A nanobody against a Cytophagales lipocalin-like protein

We begin with a nanobody of 118 residues that sits with its CDR2 and CDR3 loops against the strands and neighbouring loops of its target, a lipocalin-like domain-containing protein from Cytophagales. Every structure and every effect on binding here is computed rather than measured.

Here is the target: MHTKYISGLVLTLFCLMGTTCRQAPEALDPFYDKTWLHAVEEDSAEVEVYRPNTYAFPPSRGRTGFSLSADGTFRLFTIAPTDGLEEHPGRWKKVKDDVLRIRFAAEQPEGFDLQIISLAPDLLKIKKVPTKAP

And here is the starting design: QVQLVESGGGLVRPGGSLRLSCAASGSISSLDSMGWYRQAPGKQRELVARIFSSGNINYADSVKGRFTISRDNAKNAVYLQMNSLKPEDTAVYYCNAIDLDGSIKEYWGQGTQVTVSS

Predicted complex (target, then binder):
Amino acid sequence: MHTKYISGLVLTLFCLMGTTCRQAPEALDPFYDKTWLHAVEEDSAEVEVYRPNTYAFPPSRGRTGFSLSADGTFRLFTIAPTDGLEEHPGRWKKVKDDVLRIRFAAEQPEGFDLQIISLAPDLLKIKKVPTKAP
Amino acid sequence: QVQLVESGGGLVRPGGSLRLSCAASGSISSLDSMGWYRQAPGKQRELVARIFSSGNINYADSVKGRFTISRDNAKNAVYLQMNSLKPEDTAVYYCNAIDLDGSIKEYWGQGTQVTVSS
Repeated sequence: MHTKYISGLVLTLFCLMGTTCRQAPEALDPFYDKTWLHAVEEDSAEVEVYRPNTYAFPPSRGRTGFSLSADGTFRLFTIAPTDGLEEHPGRWKKVKDDVLRIRFAAEQPEGFDLQIISLAPDLLKIKKVPTKAP
Repeated sequence: QVQLVESGGGLVRPGGSLRLSCAASGSISSLDSMGWYRQAPGKQRELVARIFSSGNINYADSVKGRFTISRDNAKNAVYLQMNSLKPEDTAVYYCNAIDLDGSIKEYWGQGTQVTVSS
């Protein structure tokens, strides 16, 4: 009846242990598959705080945010001055262990570097570093 | 390689309407978004509208409520319905497509003239 459960359980156990999963073991896994929204009320000094869009934010008219995909795509979500959410498509790449470089299509907005201060599944702290002219 | 062909431009009086069409061909399966830009003489090219594969849409503030972008996936075409046209909408309108697979790639059409004049 359950003759194949052992094989399925072994696969499941390996994935639970994270030793045989095809997941990247790197620090960036918590970034993927979610939209990070700016929790501006939690900011301090130069550090910006982000939480997933599933977080119970206080009521607001809207929040800036972004998402990253493992395939290198990056999406910035901004609030237009007159109304509404705008999406800005781009790409990211890792330039240092804790720094990602963001570039956008259509020359807008200007790219920036994202320094990771801390990264957890439900809490992200970053510092944005503007890209100076080369 | 992606080729974009615009059509539907012309001369129309203020308050009139036009519908622009953009057909995409070539390596189109990985396109992330398509949109419309415009450039009036002596001005910088500006975004008018962009529609993403997610269904999200960006509009320039100056066209919100008057222009509507839409997509026909079966025909690989994007449309811009322009209502309540004003003289300041006069420009060359360009179709644009963005592909993000591997790198940022942008494609442009040749442009179609829209003139709003009495």

Residues are numbered sequentially along each chain, not by an antibody scheme. In the binder's CDR2, Phe52 rests on the target's Glu87 and Pro89. Binder Asn56 hydrogen-bonds to that same Glu87, while binder Asn58 bonds to its backbone and lies against target Glu86. In CDR3, the binder's Ile98, Leu100, Ile104 and Glu106 cover a second patch, made of the target's Thr73, Pro89 to Arg91, and Arg103 to Ala106. Asp32 in CDR1 forms a salt bridge with target Arg75, and the framework's Asp61 and Lys64 hydrogen-bond to target Thr82.

Each mutant carries substitutions in the binder and is made from, and compared with, the best design so far, which we call the working design.

1. For the binder in complex with the target, N58H is predicted to be a strongly affinity-reducing change. Binder Asn58 lies against target Glu86 and hydrogen-bonds to the backbone of target Glu87; with histidine there, the nanobody cannot be placed reliably. A bond to backbone leaves little freedom in geometry, and the larger ring may be unable to meet it. We keep the starting design.

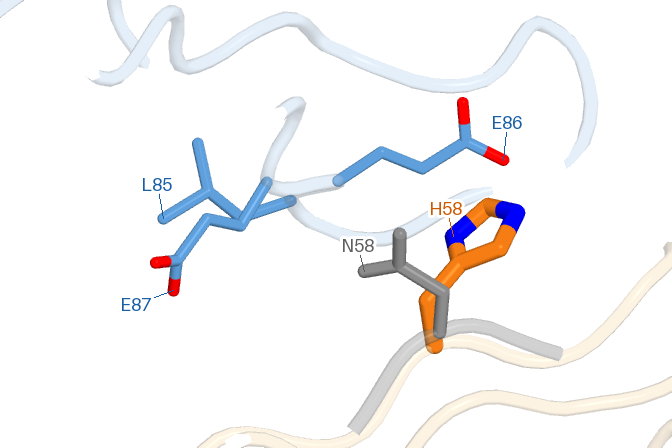
N58H, laid onto the earlier design's pose near target Leu85, Glu86 and Glu87, with the old side chain gray, the new one orange and the target's residues blue. In every panel, a dashed line is a polar contact in that particular model; the text follows the consensus of the predictions, so the two can differ.

2. One would expect N56V/Y59F/E106H to bind the target more tightly than the working design. At binder position 56, a hydrogen bond to target Glu87 gives way to valine packing against target Leu85, Glu86 and Glu87. Binder residue 59 only grazes target Glu86, before and after. In CDR3, His106 bonds to the backbone of target Ala105, where the glutamate engaged Ala106. Elsewhere, binder Ser54 gains a hydrogen bond to target Glu87, binder Asp61 lets go of target Thr82, and binder Leu100 leaves target Pro89. Plausibly CDR2 gains nonpolar contact while the serine takes over the polar role, but no single substitution can be given the credit. All three go forward in the new working design.

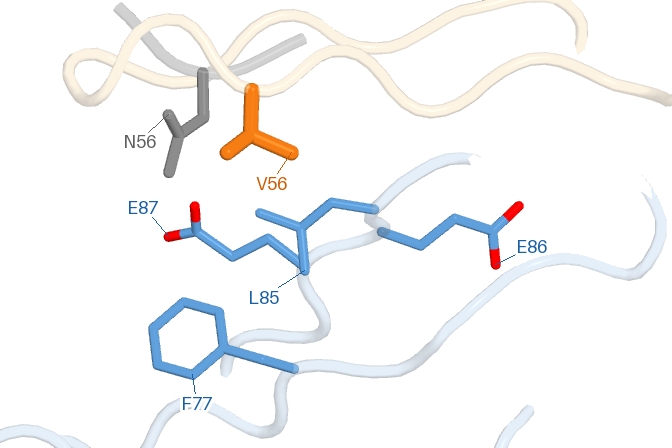
N56V with target Phe77, Leu85, Glu86 and Glu87.

3. Should the binder carry F52L, its predicted affinity falls sharply. The ring of binder Phe52 lies on target Glu87 and Pro89, and the leucine mutant has no dependable binding position. Aromatic rings often stack well on proline, so being hydrophobic may not be enough without the flat face. Phenylalanine stays.

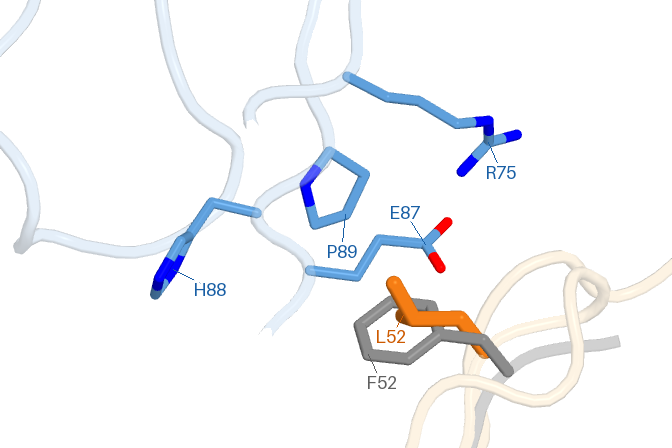
F52L, laid onto the earlier design's pose, with target Arg75, Glu87, His88 and Pro89.

4. Carrying F52Y/F59Y/S103E, the binder forms a modelled interaction far weaker than that of the working design. The new contacts are too uncertain to read. Binder Phe59 and Ser103 only brush target Glu86 and Arg91 respectively, and Tyr59 is already present in the starting design. Suspicion therefore falls on the hydroxyl added at binder position 52, close to target Glu87 and Pro89, although the new charge in CDR3 could also matter. We keep none of these.

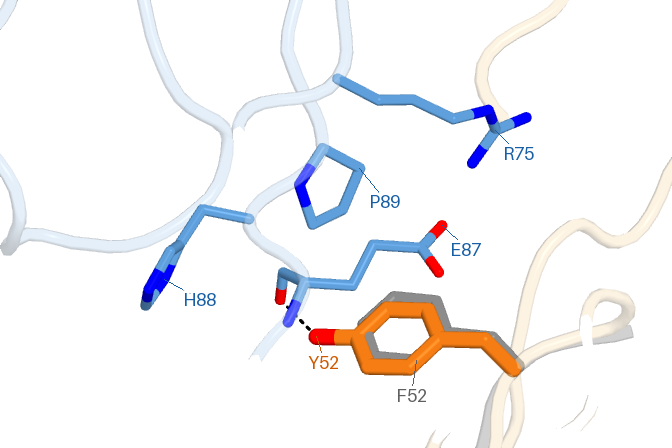
F52Y with target Arg75, Glu87, His88 and Pro89.

5. As for I57Y/N58R/F59K, the binder is predicted to end up binding far worse. Of these CDR2 neighbours, Ile57 and Phe59 hardly reach the target, while Asn58 holds the backbone of target Glu87. Positive charges might seem a good match for the target's Glu86 and Glu87, yet no convincing complex emerges. Loss of the asparagine is a likely contributor, given N58H, and the working design stands.

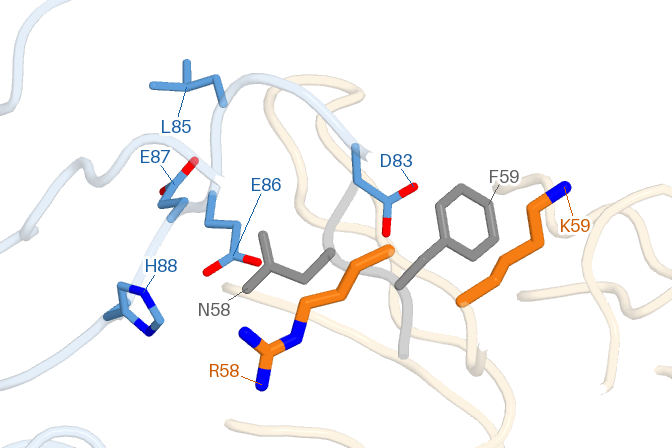
N58R and F59K with target Asp83, Leu85, Glu86, Glu87 and His88.

6. F52N versus the working design: in computed binding, the advantage goes to the working design by a wide margin. A small polar amide replaces the ring that covers target Glu87 and Pro89, and the binder's placement becomes uncertain. As with leucine, we can infer that the broad aromatic surface is missed.

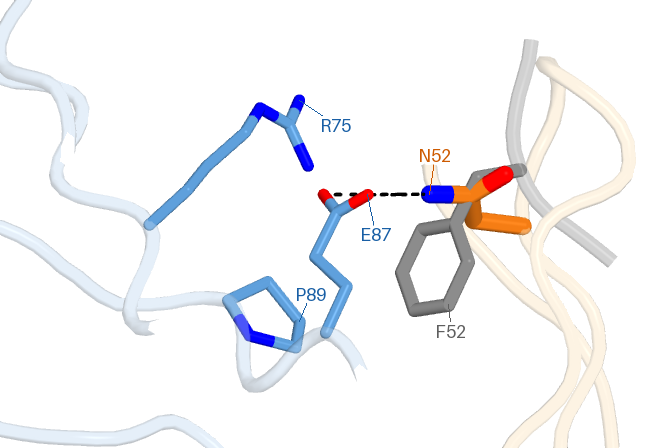
F52N with target Arg75, Glu87 and Pro89.

7. In the modelled complex, F59V is an essentially affinity-neutral change. Phenylalanine and valine alike merely skim target Glu86 from this edge of CDR2, so removing the ring seems to cost little. With nothing gained, we keep Phe59.

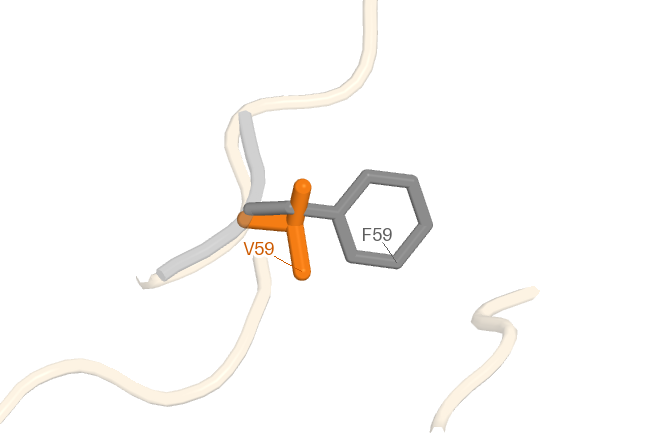
F59V, with no target residue close enough to be drawn.

8. One would expect N58I/L100F/I104P to bind far more weakly than the working design. Both binding loops are altered. Isoleucine cannot make the side-chain hydrogen bond of binder Asn58. Binder Leu100, which touches target Thr73 and Gly90 and bonds through its backbone to target Arg91, becomes bulkier. Binder Ile104, which lies across target Arg91, Arg103 and Ala105, becomes a proline that could reshape CDR3. There is no trustworthy structure to help divide the blame, and we set the mutant aside.

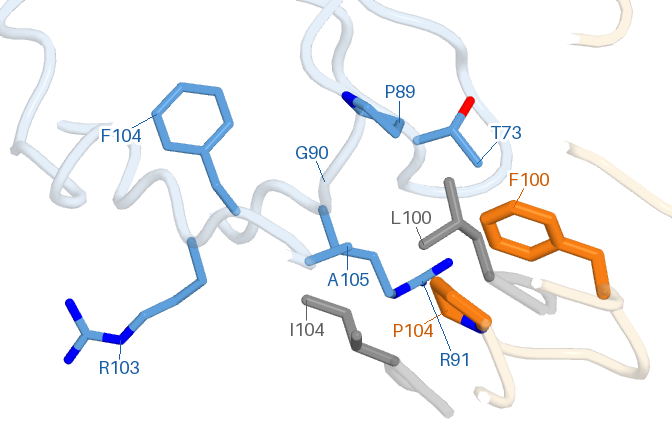
I104P and L100F, laid onto the earlier design's pose, with target Thr73, Pro89 to Arg91, and Arg103 to Ala105.

9. Should the binder carry V56I, its affinity for the target is predicted to rise. Isoleucine keeps the valine's contacts with target Leu85, Glu86 and Glu87, and also reaches target Phe77. This substitution comes alone, so the gain belongs to it, and the likely reason is that one more carbon fills out the hydrophobic patch formed by the target's Phe77 and Leu85. This mutant becomes the working design.

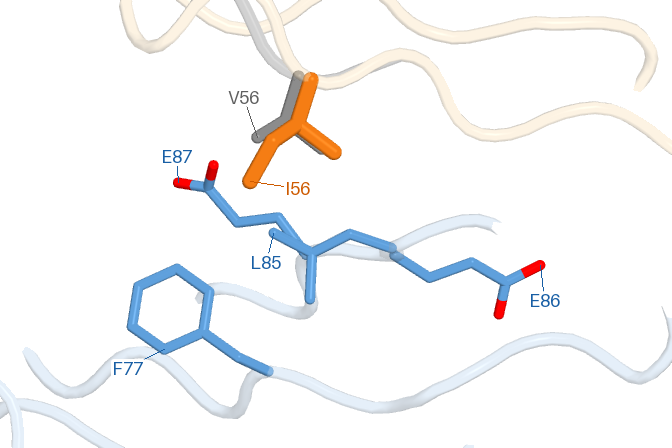
V56I with target Phe77, Leu85, Glu86 and Glu87.

10. Carrying I56L/F59I/D101N, the binder forms an interaction computed to be weaker than that of the working design. Binder Leu56 still meets target Phe77, Leu85 and Glu87, but loses Glu86. Binder residues 59 and 101 remain at the fringe, by target Glu86 and Arg91 respectively. Meanwhile binder Asp32 comes close to target Glu87, bringing like charges together. Leucine's different branching and that repulsion may each contribute, though neither is isolated here. We stay with the Ile56 design.

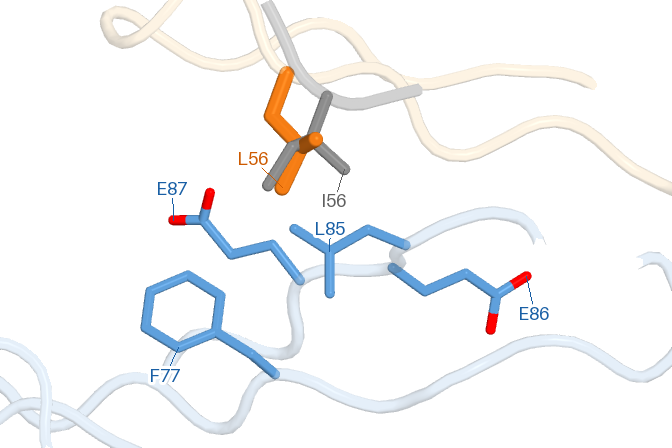
I56L with target Phe77, Leu85, Glu86 and Glu87.

11. As for N58R/L100N/S103E, predicted binding ends up far worse. Binder Asn58 is again taken from its place by target Glu86 and Glu87. Binder Leu100, now resting on target Gly90, turns polar. A glutamate at binder position 103 could in principle pair with target Arg91, but the complex is too uncertain to show any such pairing. Nothing is carried forward.

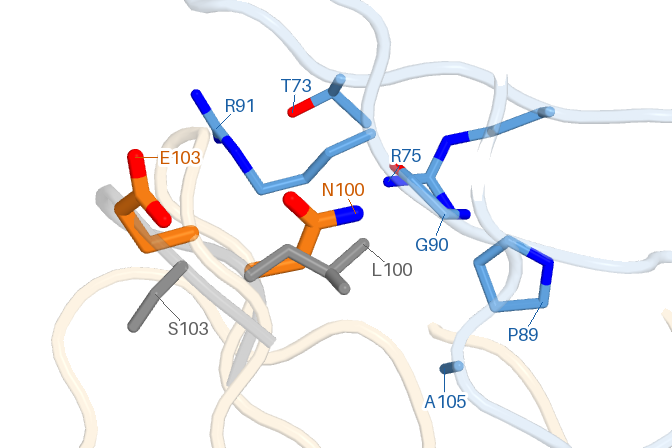
L100N and S103E, laid onto the earlier design's pose, with target Thr73, Arg75, Pro89 to Arg91, and Ala105.

12. N58R/L100I/D101E versus the working design: a large predicted advantage to the working design. The CDR3 changes are chemically mild, keeping a hydrophobic residue where leucine meets target Gly90 and an acid where aspartate grazes target Arg91. Even so, the binder finds no reliable seat. That points toward the loss of binder Asn58 and its bond to the target's backbone, without clearing the other two substitutions.

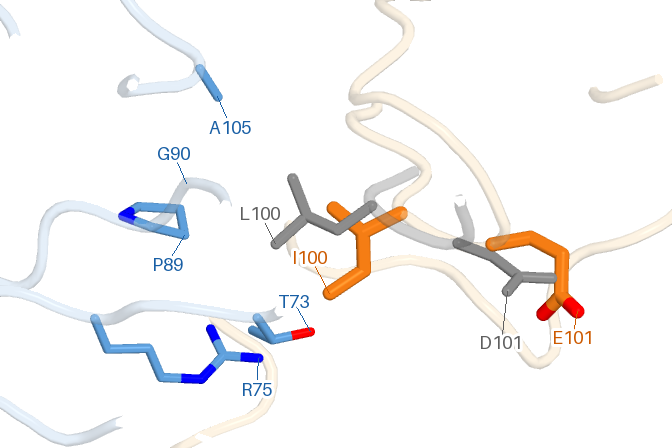
L100I and D101E, laid onto the earlier design's pose, with target Thr73, Arg75, Pro89, Gly90 and Ala105.

13. For the binder on its target, I56N/S103P/I104V is computed to be strongly affinity-reducing. Binder Asn56 recovers its hydrogen bond to target Glu87 but gives up the isoleucine's packing on target Phe77 and Leu85 to Glu87. In CDR3, Pro103 makes no lasting contact where serine brushed target Arg91, and Val104 keeps target Arg91 and Ala105 but loses Arg103. Binder Leu100 regains target Pro89, evidently not enough to compensate. Thinner packing in both loops is a reasonable explanation, and the proline may add strain. The working design is unchanged.

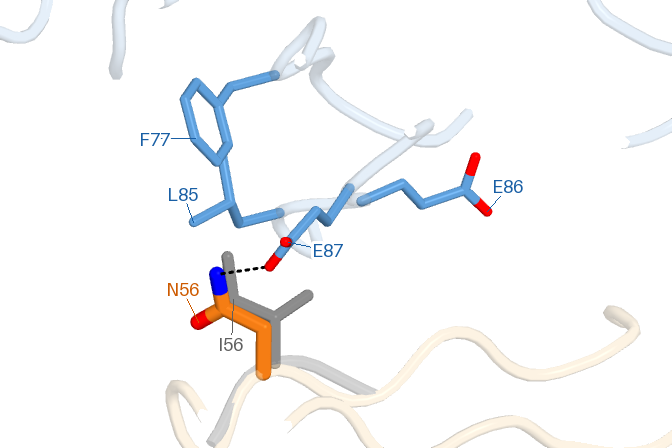
I56N with target Phe77, Leu85, Glu86 and Glu87.

14. One would expect F52V/G102Q/S103W to bind the target much more weakly than the working design. Valine removes the ring from target Glu87 and Pro89, while two small CDR3 residues at the edge of target Arg91 grow considerably. No dependable arrangement results. The single substitutions of binder Phe52 suggest that losing the ring could suffice, though crowding in CDR3 is also possible. We leave this mutant behind.

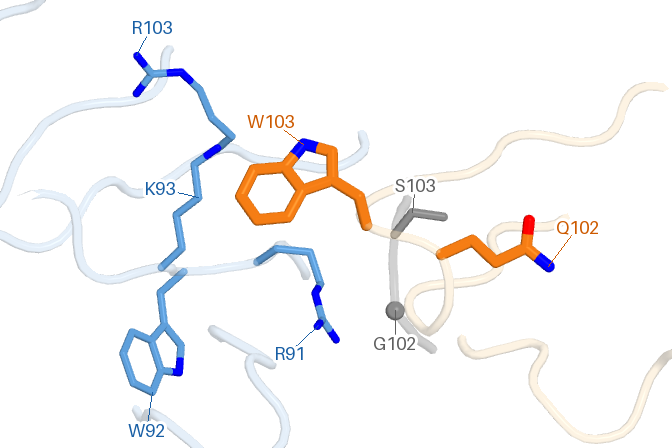
S103W and G102Q with target Arg91, Trp92, Lys93 and Arg103.

15. Should the binder carry F52R/S54K/I98L, its modelled affinity falls steeply. Each substitution alters an existing contact: binder Phe52 on target Glu87 and Pro89, binder Ser54 hydrogen-bonded to that Glu87, and binder Ile98 against target Ala105. We cannot say what replaces them, because the mutant has no well-defined position. As with mutant 5, positive charge near the target's glutamates does not appear to make up for a lost fit, and these substitutions are dropped.

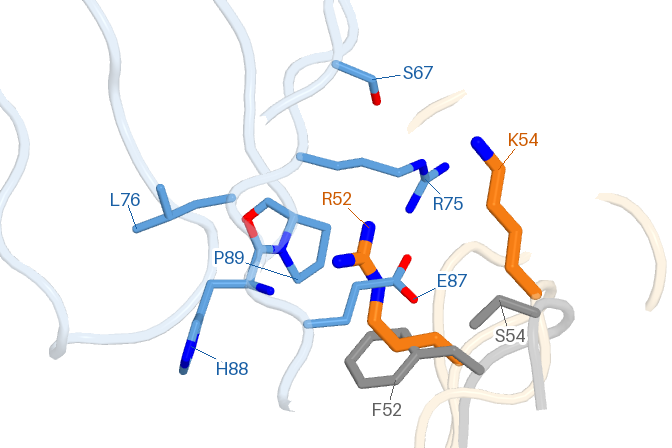
F52R and S54K, laid onto the earlier design's pose, with target Ser67, Arg75, Leu76, Glu87, His88 and Pro89.

The best design overall is mutant 9, which differs from the start by N56I/Y59F/E106H. It is predicted to bind better than the starting design, and its interface is modelled with confidence.

Here is its sequence: QVQLVESGGGLVRPGGSLRLSCAASGSISSLDSMGWYRQAPGKQRELVARIFSSGIINFADSVKGRFTISRDNAKNAVYLQMNSLKPEDTAVYYCNAIDLDGSIKHYWGQGTQVTVSS

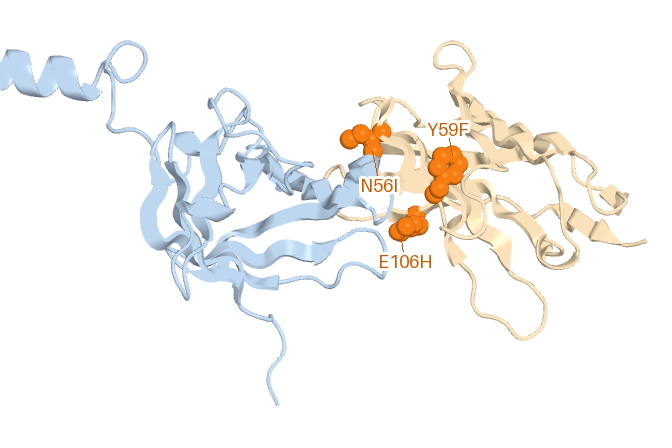
The whole final complex, with the target pale blue, the binder pale orange and the side chains that differ from the start as orange spheres.

So what does this target want from a binder? The predictions favor a CDR2 fitted closely to the target's stretch from Leu85 to Pro89. That means phenylalanine at binder position 52, over the target's proline; asparagine at 58, bonded to the backbone of target Glu87; and isoleucine at 56, reaching target Phe77 and Leu85, while binder Ser54 gives that Glu87 a polar partner. Binder position 59 is less demanding, taking valine about as well as phenylalanine.

In CDR3, the favored design keeps aliphatic side chains at 98, 100 and 104 against target Gly90, Arg91, Arg103 and Ala105, with binder His106 bonded to the backbone of that alanine. The evidence here is softer, since these positions change only alongside others. The links from binder Asp32 to target Arg75 and from binder Lys64 to target Thr82 persist, but go untested.

The predictions argue against replacing the binder's Phe52 or Asn58, since every mutant that does so fares far worse. More tentatively, they argue against returning binder position 56 to asparagine, putting proline at 103 or 104, or trading a well-fitted side chain for a positive charge simply because the target has glutamates nearby.